# A minibinder against the helical face of a DA1-like domain

Target, from the Protein DA1-like domain-containing protein of Lentzea waywayandensis: MTHSWQHSTTVAGIDVVRGLTRARFGATVAHEIGHAWLIQRGALVTDPVLVEGTCEVFASAWLKRQPGSYPGALREAMWTNPDQVYGEGYRRVREAVVRKGIHPVLHSLCTSGTLP

Starting binder, 93 residues: EPRILLKRMRIRPPDEDDDDDDPNFIDIEIYEVDGEVQLEITGPRAILEEFLQDIIDDADDFGFPIEIRIRTSDTLTVIITFDGNGRLRIRRR

The predicted pose of the binder on its target:
Amino acid sequence: MTHSWQHSTTVAGIDVVRGLTRARFGATVAHEIGHAWLIQRGALVTDPVLVEGTCEVFASAWLKRQPGSYPGALREAMWTNPDQVYGEGYRRVREAVVRKGIHPVLHSLCTSGTLP
Amino acid sequence: EPRILLKRMRIRPPDEDDDDDDPNFIDIEIYEVDGEVQLEITGPRAILEEFLQDIIDDADDFGFPIEIRIRTSDTLTVIITFDGNGRLRIRRR
Repeated sequence: MTHSWQHSTTVAGIDVVRGLTRARFGATVAHEIGHAWLIQRGALVTDPVLVEGTCEVFASAWLKRQPGSYPGALREAMWTNPDQVYGEGYRRVREAVVRKGIHPVLHSLCTSGTLP
Repeated sequence: EPRILLKRMRIRPPDEDDDDDDPNFIDIEIYEVDGEVQLEITGPRAILEEFLQDIIDDADDFGFPIEIRIRTSDTLTVIITFDGNGRLRIRRR
């Protein structure tokens, strides 16, 4: 039950047979909520690395609240993802959130398009 | 009322030979309507109904007033609206 994730009009796989599908589905929706949030705020960030990294932080925050061990494993996979946009973006934004908190990071992305 | 599609993502189940006609797709779409942003989720009823509970449990973390619409693959349409305090309002049609 291995999936590749894609957050556009192309293919992303979900295993719908088990509860694992629910965690991946929820993480995907939370990621897309991140996009909607940035758009609604008129955020100045346009760098796809930072945009997708921020959306991955939305997904990670949702996964952190989910019960069981699988959501944690998915968060670890996100942290170690070798992709230069989604993985690197997640690491950069998450590290900024650890240092500064979520609200200053989101504010900086909205008002200057950069991490603080 | 014209809706402008801003972003679309499609989630599909694991590969099978006839995946092109698979009715189990979940579409996540972001629209602009009259200067406001809407997120619409369409897909199989059973999956989306389970997801609603998780959204309700996590609404406080989003802390923003954005309308989320969930549409099932049957006649049921579910619309989720987050208010400015992150509370959900759910409507069924």

The site is a mostly helical surface with a hydrophobic core running from target Phe25 through Val29 and Ile33 to Ala36, flanked by Trp37, Phe58 and Trp62. The target's Arg22, Glu32 and Arg65 add charge around it. The binder covers this surface with a β-sheet, a helix and the loop after that helix.

All structures and binding effects here are computed rather than measured, and they may be mistaken. Each mutant is made from and compared with the reference, the best design so far, which is initially the starting binder.

## The helix and its following loop

The mutant p.Ile41Ala + p.Phe51Trp + p.Phe62Ile is predicted to destabilize the complex. In the reference, Ile41 on strand 3 meets target Val29, while Phe51 and Phe62 on the helix meet target Phe25 and Phe58, respectively. Alanine may leave a gap and tryptophan may crowd its neighbours, but the mutant cannot be placed reliably enough to tell.

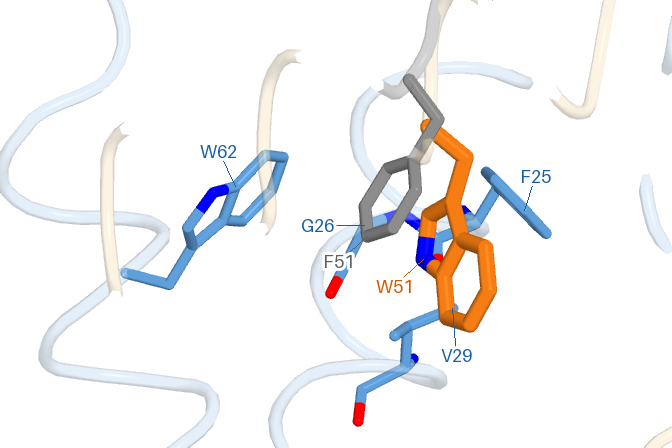
The p.Phe51Trp mutation, overlaid on the reference pose, with the old side chain gray, the new one orange and target Phe25, Gly26, Val29 and Trp62 blue. Only one of the repeated predictions is pictured each time, with dashes for its possible hydrogen bonds; a bond that most other predictions lack is treated as absent in the text.

With p.Arg12Phe + p.Ile66Val, the modelled interaction gets weaker. Arg12 on strand 1 has no lasting target contact, whereas Ile66 in the loop rests against target Ala36 and Gln40. Valine offers less surface there, though the uncertain binding mode leaves the cause open.

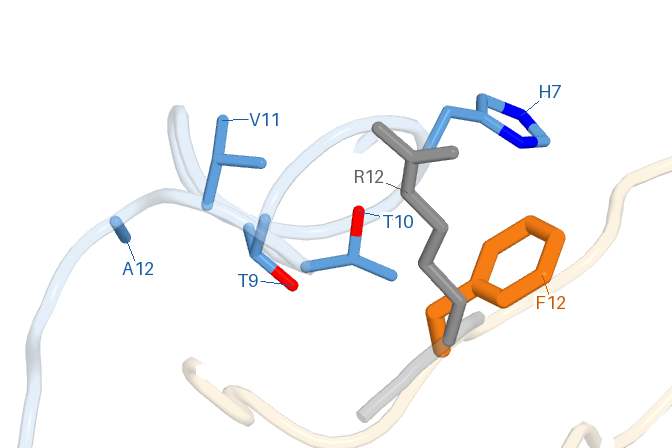
The p.Arg12Phe mutation with target His7 and Thr9 through Ala12.

On its own, p.Phe64His is predicted to diminish binding. The loop's Phe64 sits among target Ile33, Trp37 and Phe58, and the histidine mutant finds no dependable placement. A smaller, more polar ring probably suits this greasy patch poorly.

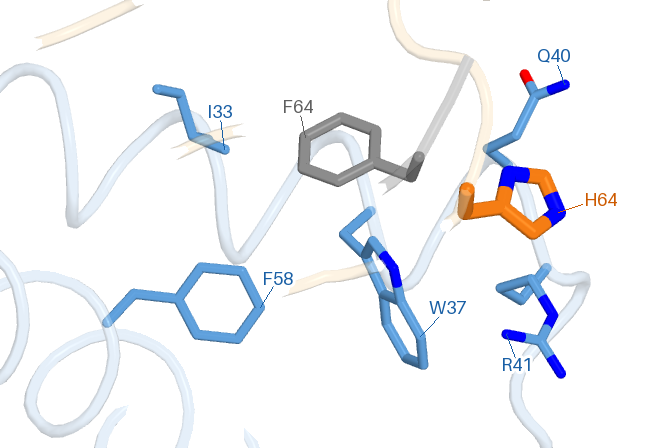
The p.Phe64His mutation with target Ile33, Trp37 and Phe58.

The combination p.Ile11Ala + p.Ile47Arg + p.Phe64Ala is a poorer predicted binder. It removes the Phe64 ring and truncates Ile11, which reaches from strand 1 to target Phe25 and Thr28; Ile47 on the helix has no regular partner. The new geometry is unclear, but lost hydrophobic surface at both ends of the site is a plausible cause.

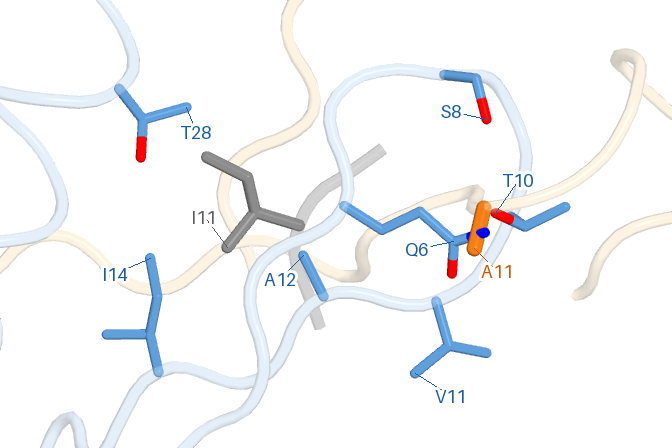
The p.Ile11Ala mutation, overlaid on the reference pose, with target Val11, Ile14 and Thr28.

## Strand 1 and the flanks of the site

Binding is predicted to diminish with p.Lys7Pro + p.Met9Tyr + p.Phe51His. On the reference's first strand, Lys7 forms a salt bridge with target Glu32 and leans on target His35, while Met9 touches target Gln6 and Glu32. Proline removes the charge and could distort the strand, and histidine brings polarity toward target Phe25. Without a trustworthy pose, these effects remain conjecture.

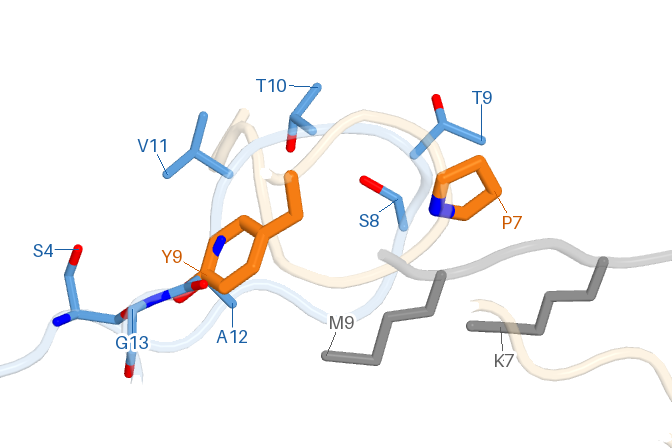
The p.Met9Tyr and p.Lys7Pro mutations, overlaid on the reference pose, with target Ser4 and Ser8 through Gly13.

Next, p.Lys7Asp + p.Leu48Phe + p.Glu50Lys is predicted to destabilize the complex. On the reference helix, Leu48 contacts target Phe25 and Glu50 grazes target Arg22. The mutant's contacts are unresolved, but both charge reversals could be repulsive: Asp7 near target Glu32, and Lys50 near target Arg22.

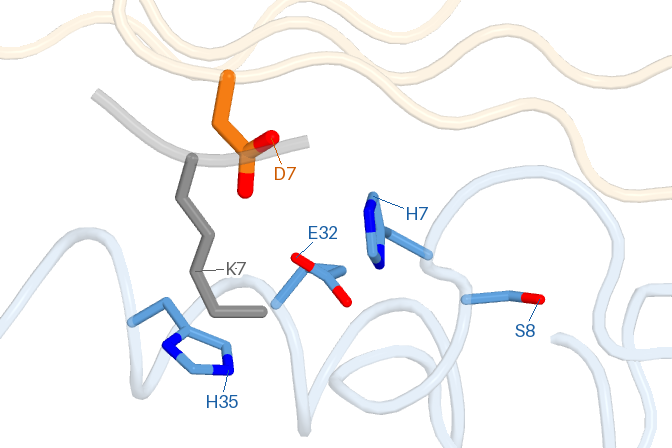
The p.Lys7Asp mutation with target Glu32 and His35.

The pair p.Arg8Ile + p.Phe62Met makes the modelled interaction weaker. Arg8 on strand 1 has no consistent partner, and methionine replaces the ring that meets target Phe58. No clear pose emerges, and the old contacts alone do not explain the loss.

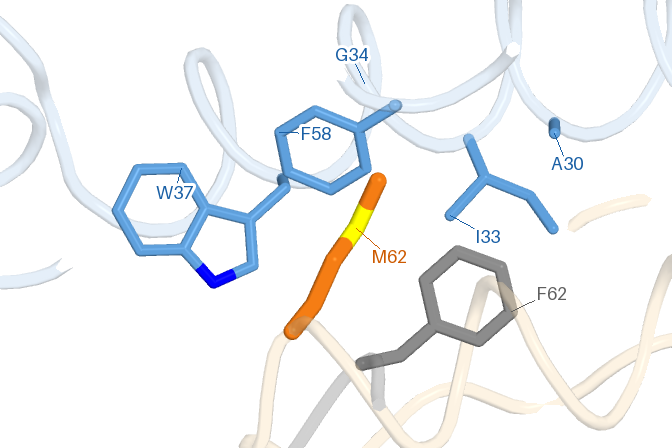
The p.Phe62Met mutation, overlaid on the reference pose, with target Ile33, Trp37 and Phe58.

Introducing p.Ile11Leu + p.Asp54Trp gives a poorer predicted binder. Asp54 on the helix pairs with target Arg22 and lies against target Trp62. Tryptophan may be too bulky there, or leucine may fit target Phe25 and Thr28 less well than the β-branched Ile11; the docking is too doubtful to decide.

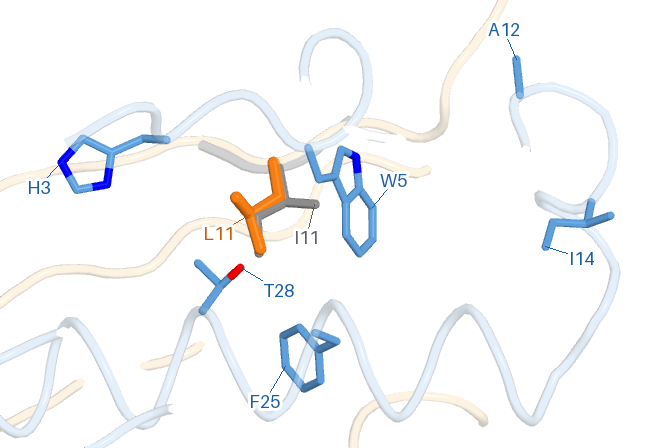
The p.Ile11Leu mutation with target Ile14, Phe25 and Thr28.

For p.Arg10Leu + p.Ile30Asn, binding is predicted to diminish, so the starting design remains the reference. Arg10 on strand 1 makes no persistent contact, but Ile30 on strand 2 covers target His35 and Ala36. Burying a polar amide there could be costly, although the mutant's position is poorly defined.

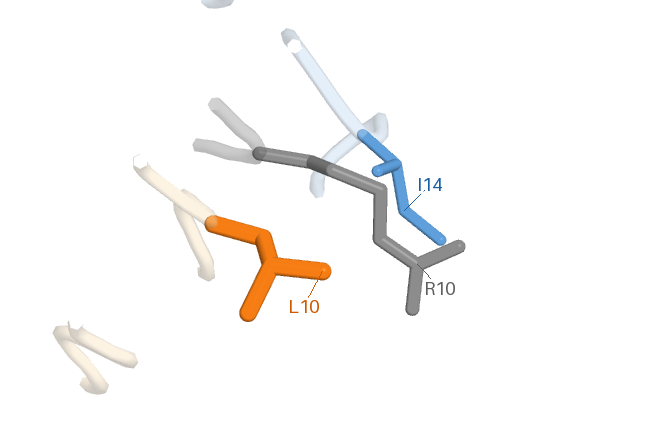
The p.Arg10Leu mutation with target Ile14.

The mutant p.Met9Thr + p.Ala46Arg is predicted to stabilize the complex and becomes the reference. Where Met9 simply lay against target Gln6 and Glu32, Thr9 hydrogen-bonds to that glutamate. Helix position 46 stays out of steady contact. Threonine, which also favors β-strands, is the likelier contributor, but it is not tested alone.

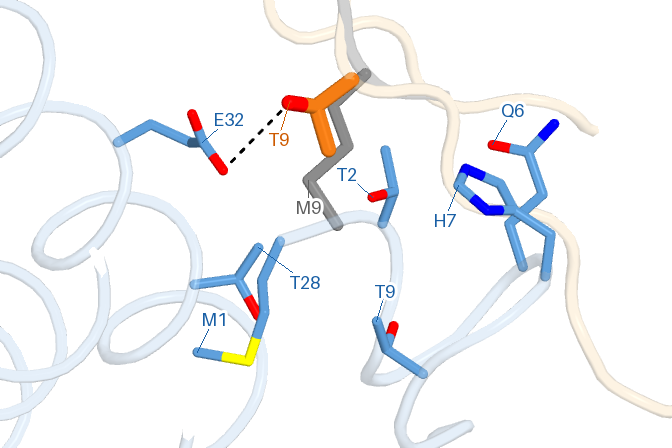
The p.Met9Thr mutation with target Gln6, Thr28 and Glu32.

With p.Lys7Arg + p.Pro14Asp + p.Asp54Ser, predicted binding is about the same, and the reference stays. Arg7 keeps the salt bridge to target Glu32 and adds a hydrogen bond to target His35. Ser54 gives up the bridge to target Arg22 but hydrogen-bonds to target Trp62, and loop position 14 remains unengaged. The pose shifts, and gains may offset losses.

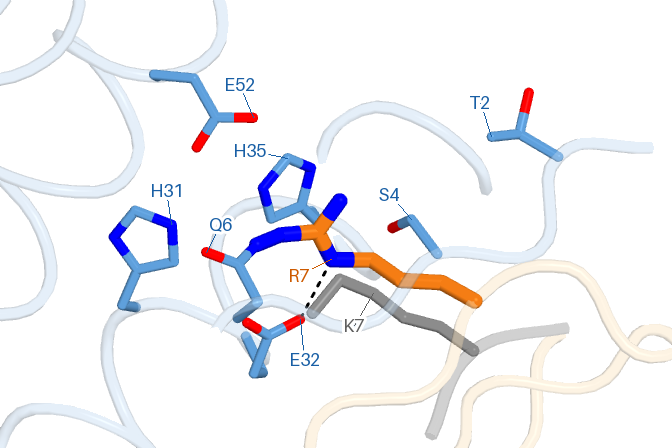
The p.Lys7Arg mutation with target His31, Glu32 and His35.

The combination p.Lys7Asn + p.Arg12Val + p.Asp17Gln is a far poorer predicted binder. In the reference, Arg12 only brushes target Val11, and the loop's Asp17 has no stable contact. Suspicion therefore falls on losing the salt bridge from Lys7 to target Glu32, though there is no credible pose to check.

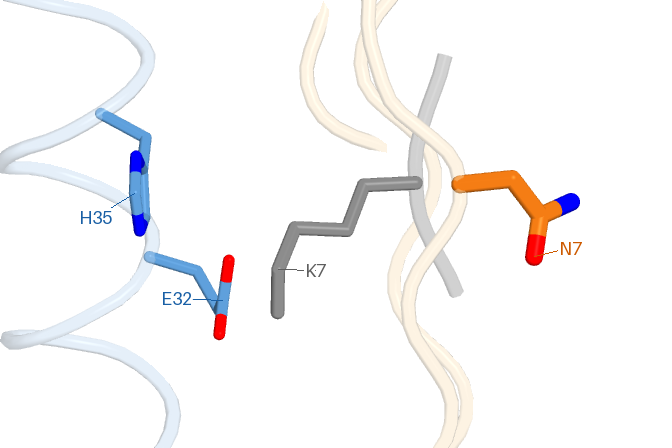
The p.Lys7Asn mutation with target Glu32 and His35.

## The hydrophobic centre

Together, p.Asp58Phe + p.Ile66Lys are predicted to boost binding, and both are carried forward. Asp58 on the helix touched and hydrogen-bonded to target Trp62; the phenylalanine instead nestles among target Ala30, Ile33, Phe58, Ala61 and Trp62. Position 66, already marginal in the outgoing reference, now only skims target Gln40. The binder shifts, and its Phe62 loses contact with target Ile33. Filling a nonpolar pocket with a ring in place of a carboxylate probably outweighs that loss, although the mutations are not separated.

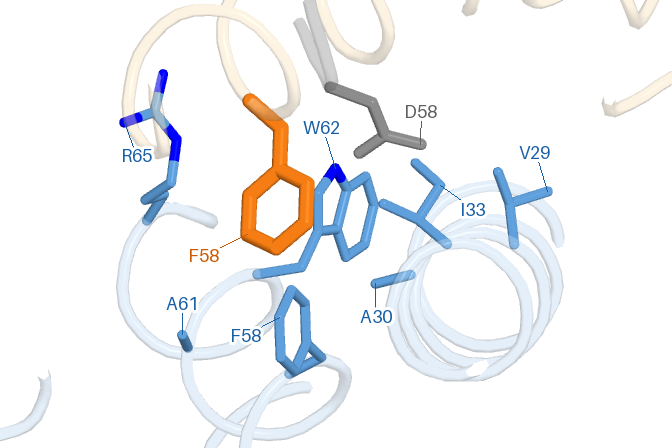
The binder's p.Asp58Phe mutation with target Ala30, Ile33, Phe58, Ala61 and Trp62.

The single mutation p.Ile28Val leaves the modelled interaction essentially unchanged and is not kept. Ile28 on strand 2 spans target Thr28, Val29 and Glu32, while valine reaches only the glutamate. The extra reach apparently contributes little.

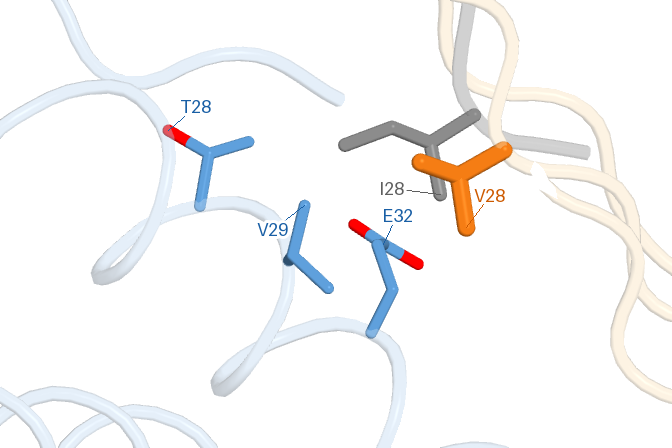
The p.Ile28Val mutation with target Thr28, Val29 and Glu32.

The pair p.Phe62Ile + p.Phe64Leu has little effect on predicted binding, so the reference stands. Ile62 still meets target Phe58, while Leu64 trades the ring's packing against target Trp37 for glancing contacts with target Ile33, Trp37 and Gln40. In this background, aliphatic side chains seem adequate at both positions. Ile62 also appeared in the first mutant, a reminder that a losing combination does not condemn each of its parts.

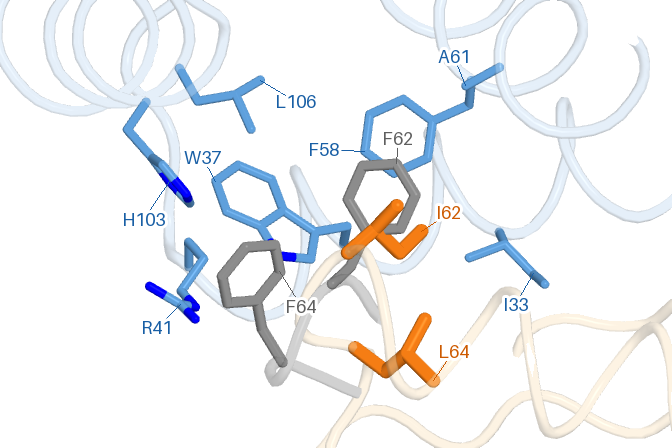
The p.Phe64Leu and p.Phe62Ile mutations with target Ile33, Trp37 and Phe58.

## Around target Phe25

With p.Ile26Leu, the modelled interaction gets stronger, and this mutant becomes the reference. Ile26 on strand 2 contacted only target Phe25; leucine also reaches target Thr28 and Val29. Elsewhere, binder Pro14 now meets target Arg24, and binder Ile47 meets target Thr21. The two side chains are the same size, so the gain probably comes from shape, with leucine branching farther from the backbone.

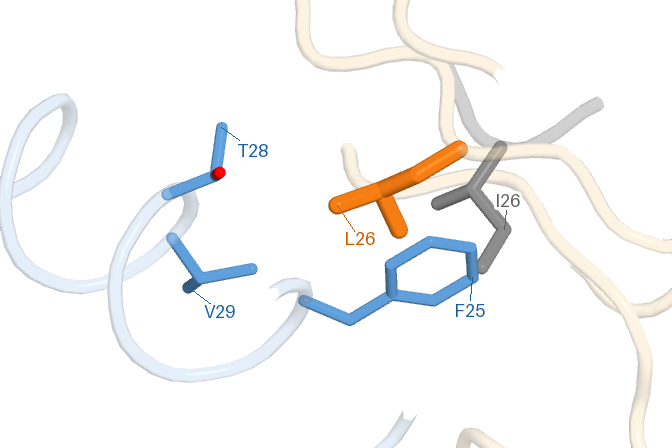
The p.Ile26Leu mutation with target Phe25, Thr28 and Val29.

The mutant p.Lys7Arg + p.Pro13Asp is a comparable predicted binder and is not adopted. Arg7 again holds target Glu32 and hydrogen-bonds to target His35. In the loop, Asp13 keeps proline's contact with target Phe25, adding a hydrogen bond to target Thr21 and a salt bridge to target Arg24. Binder Leu26, however, loses target Thr28. The new polar bonds may do little more than repay the cost of displacing water.

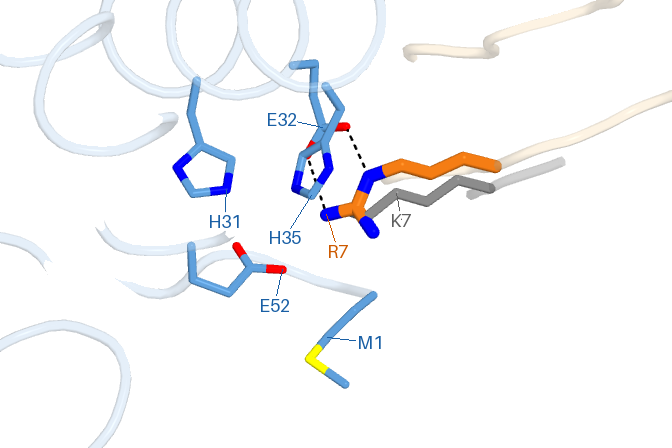
The p.Lys7Arg mutation with target Glu32, His35 and Glu52.

The combination p.Pro13Asp + p.Phe51Leu + p.Phe62Val is predicted to stabilize the complex and is kept. Asp13 exchanges proline's contact with target Phe25 for packing and a hydrogen bond at target Thr21. Leu51 retains target Arg22, Phe25, Gly26 and Trp62 but no longer reaches Val29. Val62 keeps its contact with target Phe58 and the backbone hydrogen bond to target Trp37, and now lies against that tryptophan while losing target Leu106.

Nearby, binder Asp54 gains contact with target Trp62, binder Phe64 meets target Ala36, and binder Gly63 forms a backbone hydrogen bond to target Arg41. Smaller side chains may let the helix and loop settle more snugly, but no single mutation can take the credit.

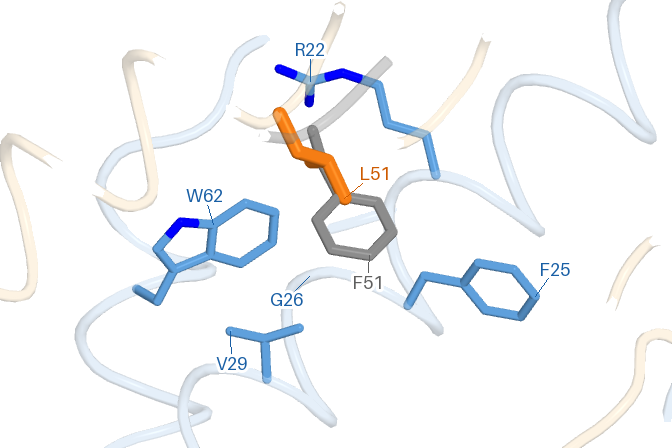
The p.Phe51Leu mutation with target Arg22, Phe25, Gly26, Val29 and Trp62.

## The whole interface

The best design carries p.Met9Thr + p.Pro13Asp + p.Ile26Leu + p.Ala46Arg + p.Phe51Leu + p.Asp58Phe + p.Phe62Val + p.Ile66Lys. It is a far better predicted binder than the start, and its interface is modelled with confidence.

Final binder: EPRILLKRTRIRDPDEDDDDDDPNFLDIEIYEVDGEVQLEITGPRRILEELLQDIIDFADDVGFPKEIRIRTSDTLTVIITFDGNGRLRIRRR

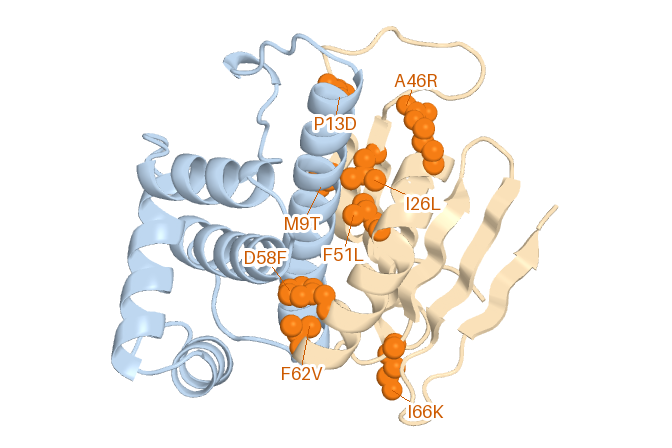
The final complex, with the target pale blue, the binder pale orange and side chains that differ from the start as orange spheres.

The predictions favor well-fitted hydrophobic cover for the target's helical face. That means a phenylalanine at binder position 58, in the pocket beside target Ile33 and Trp62, and a leucine at 26 against target Phe25 and Thr28. Binder positions 11, 30 and 64 appear best kept nonpolar, while leucine at 51 and valine at 62 show that not every position needs a ring.

At the margins, the models favor a positive side chain at binder position 7, with lysine and arginine both serving, and a small hydrogen-bond donor at 9, each directed at target Glu32. The best design also sets binder Glu50 and Asp54 against target Arg22, and binder Asp61 against target Arg65, though extra polar bonds do not always improve predicted binding.

The clearest thing to avoid is histidine at binder position 64. On the less direct evidence of combined mutations, the predictions also disfavor removing or reversing the charge at 7, replacing the isoleucine at 11, making 30 polar, and putting histidine at 51 or tryptophan at 51 or 54.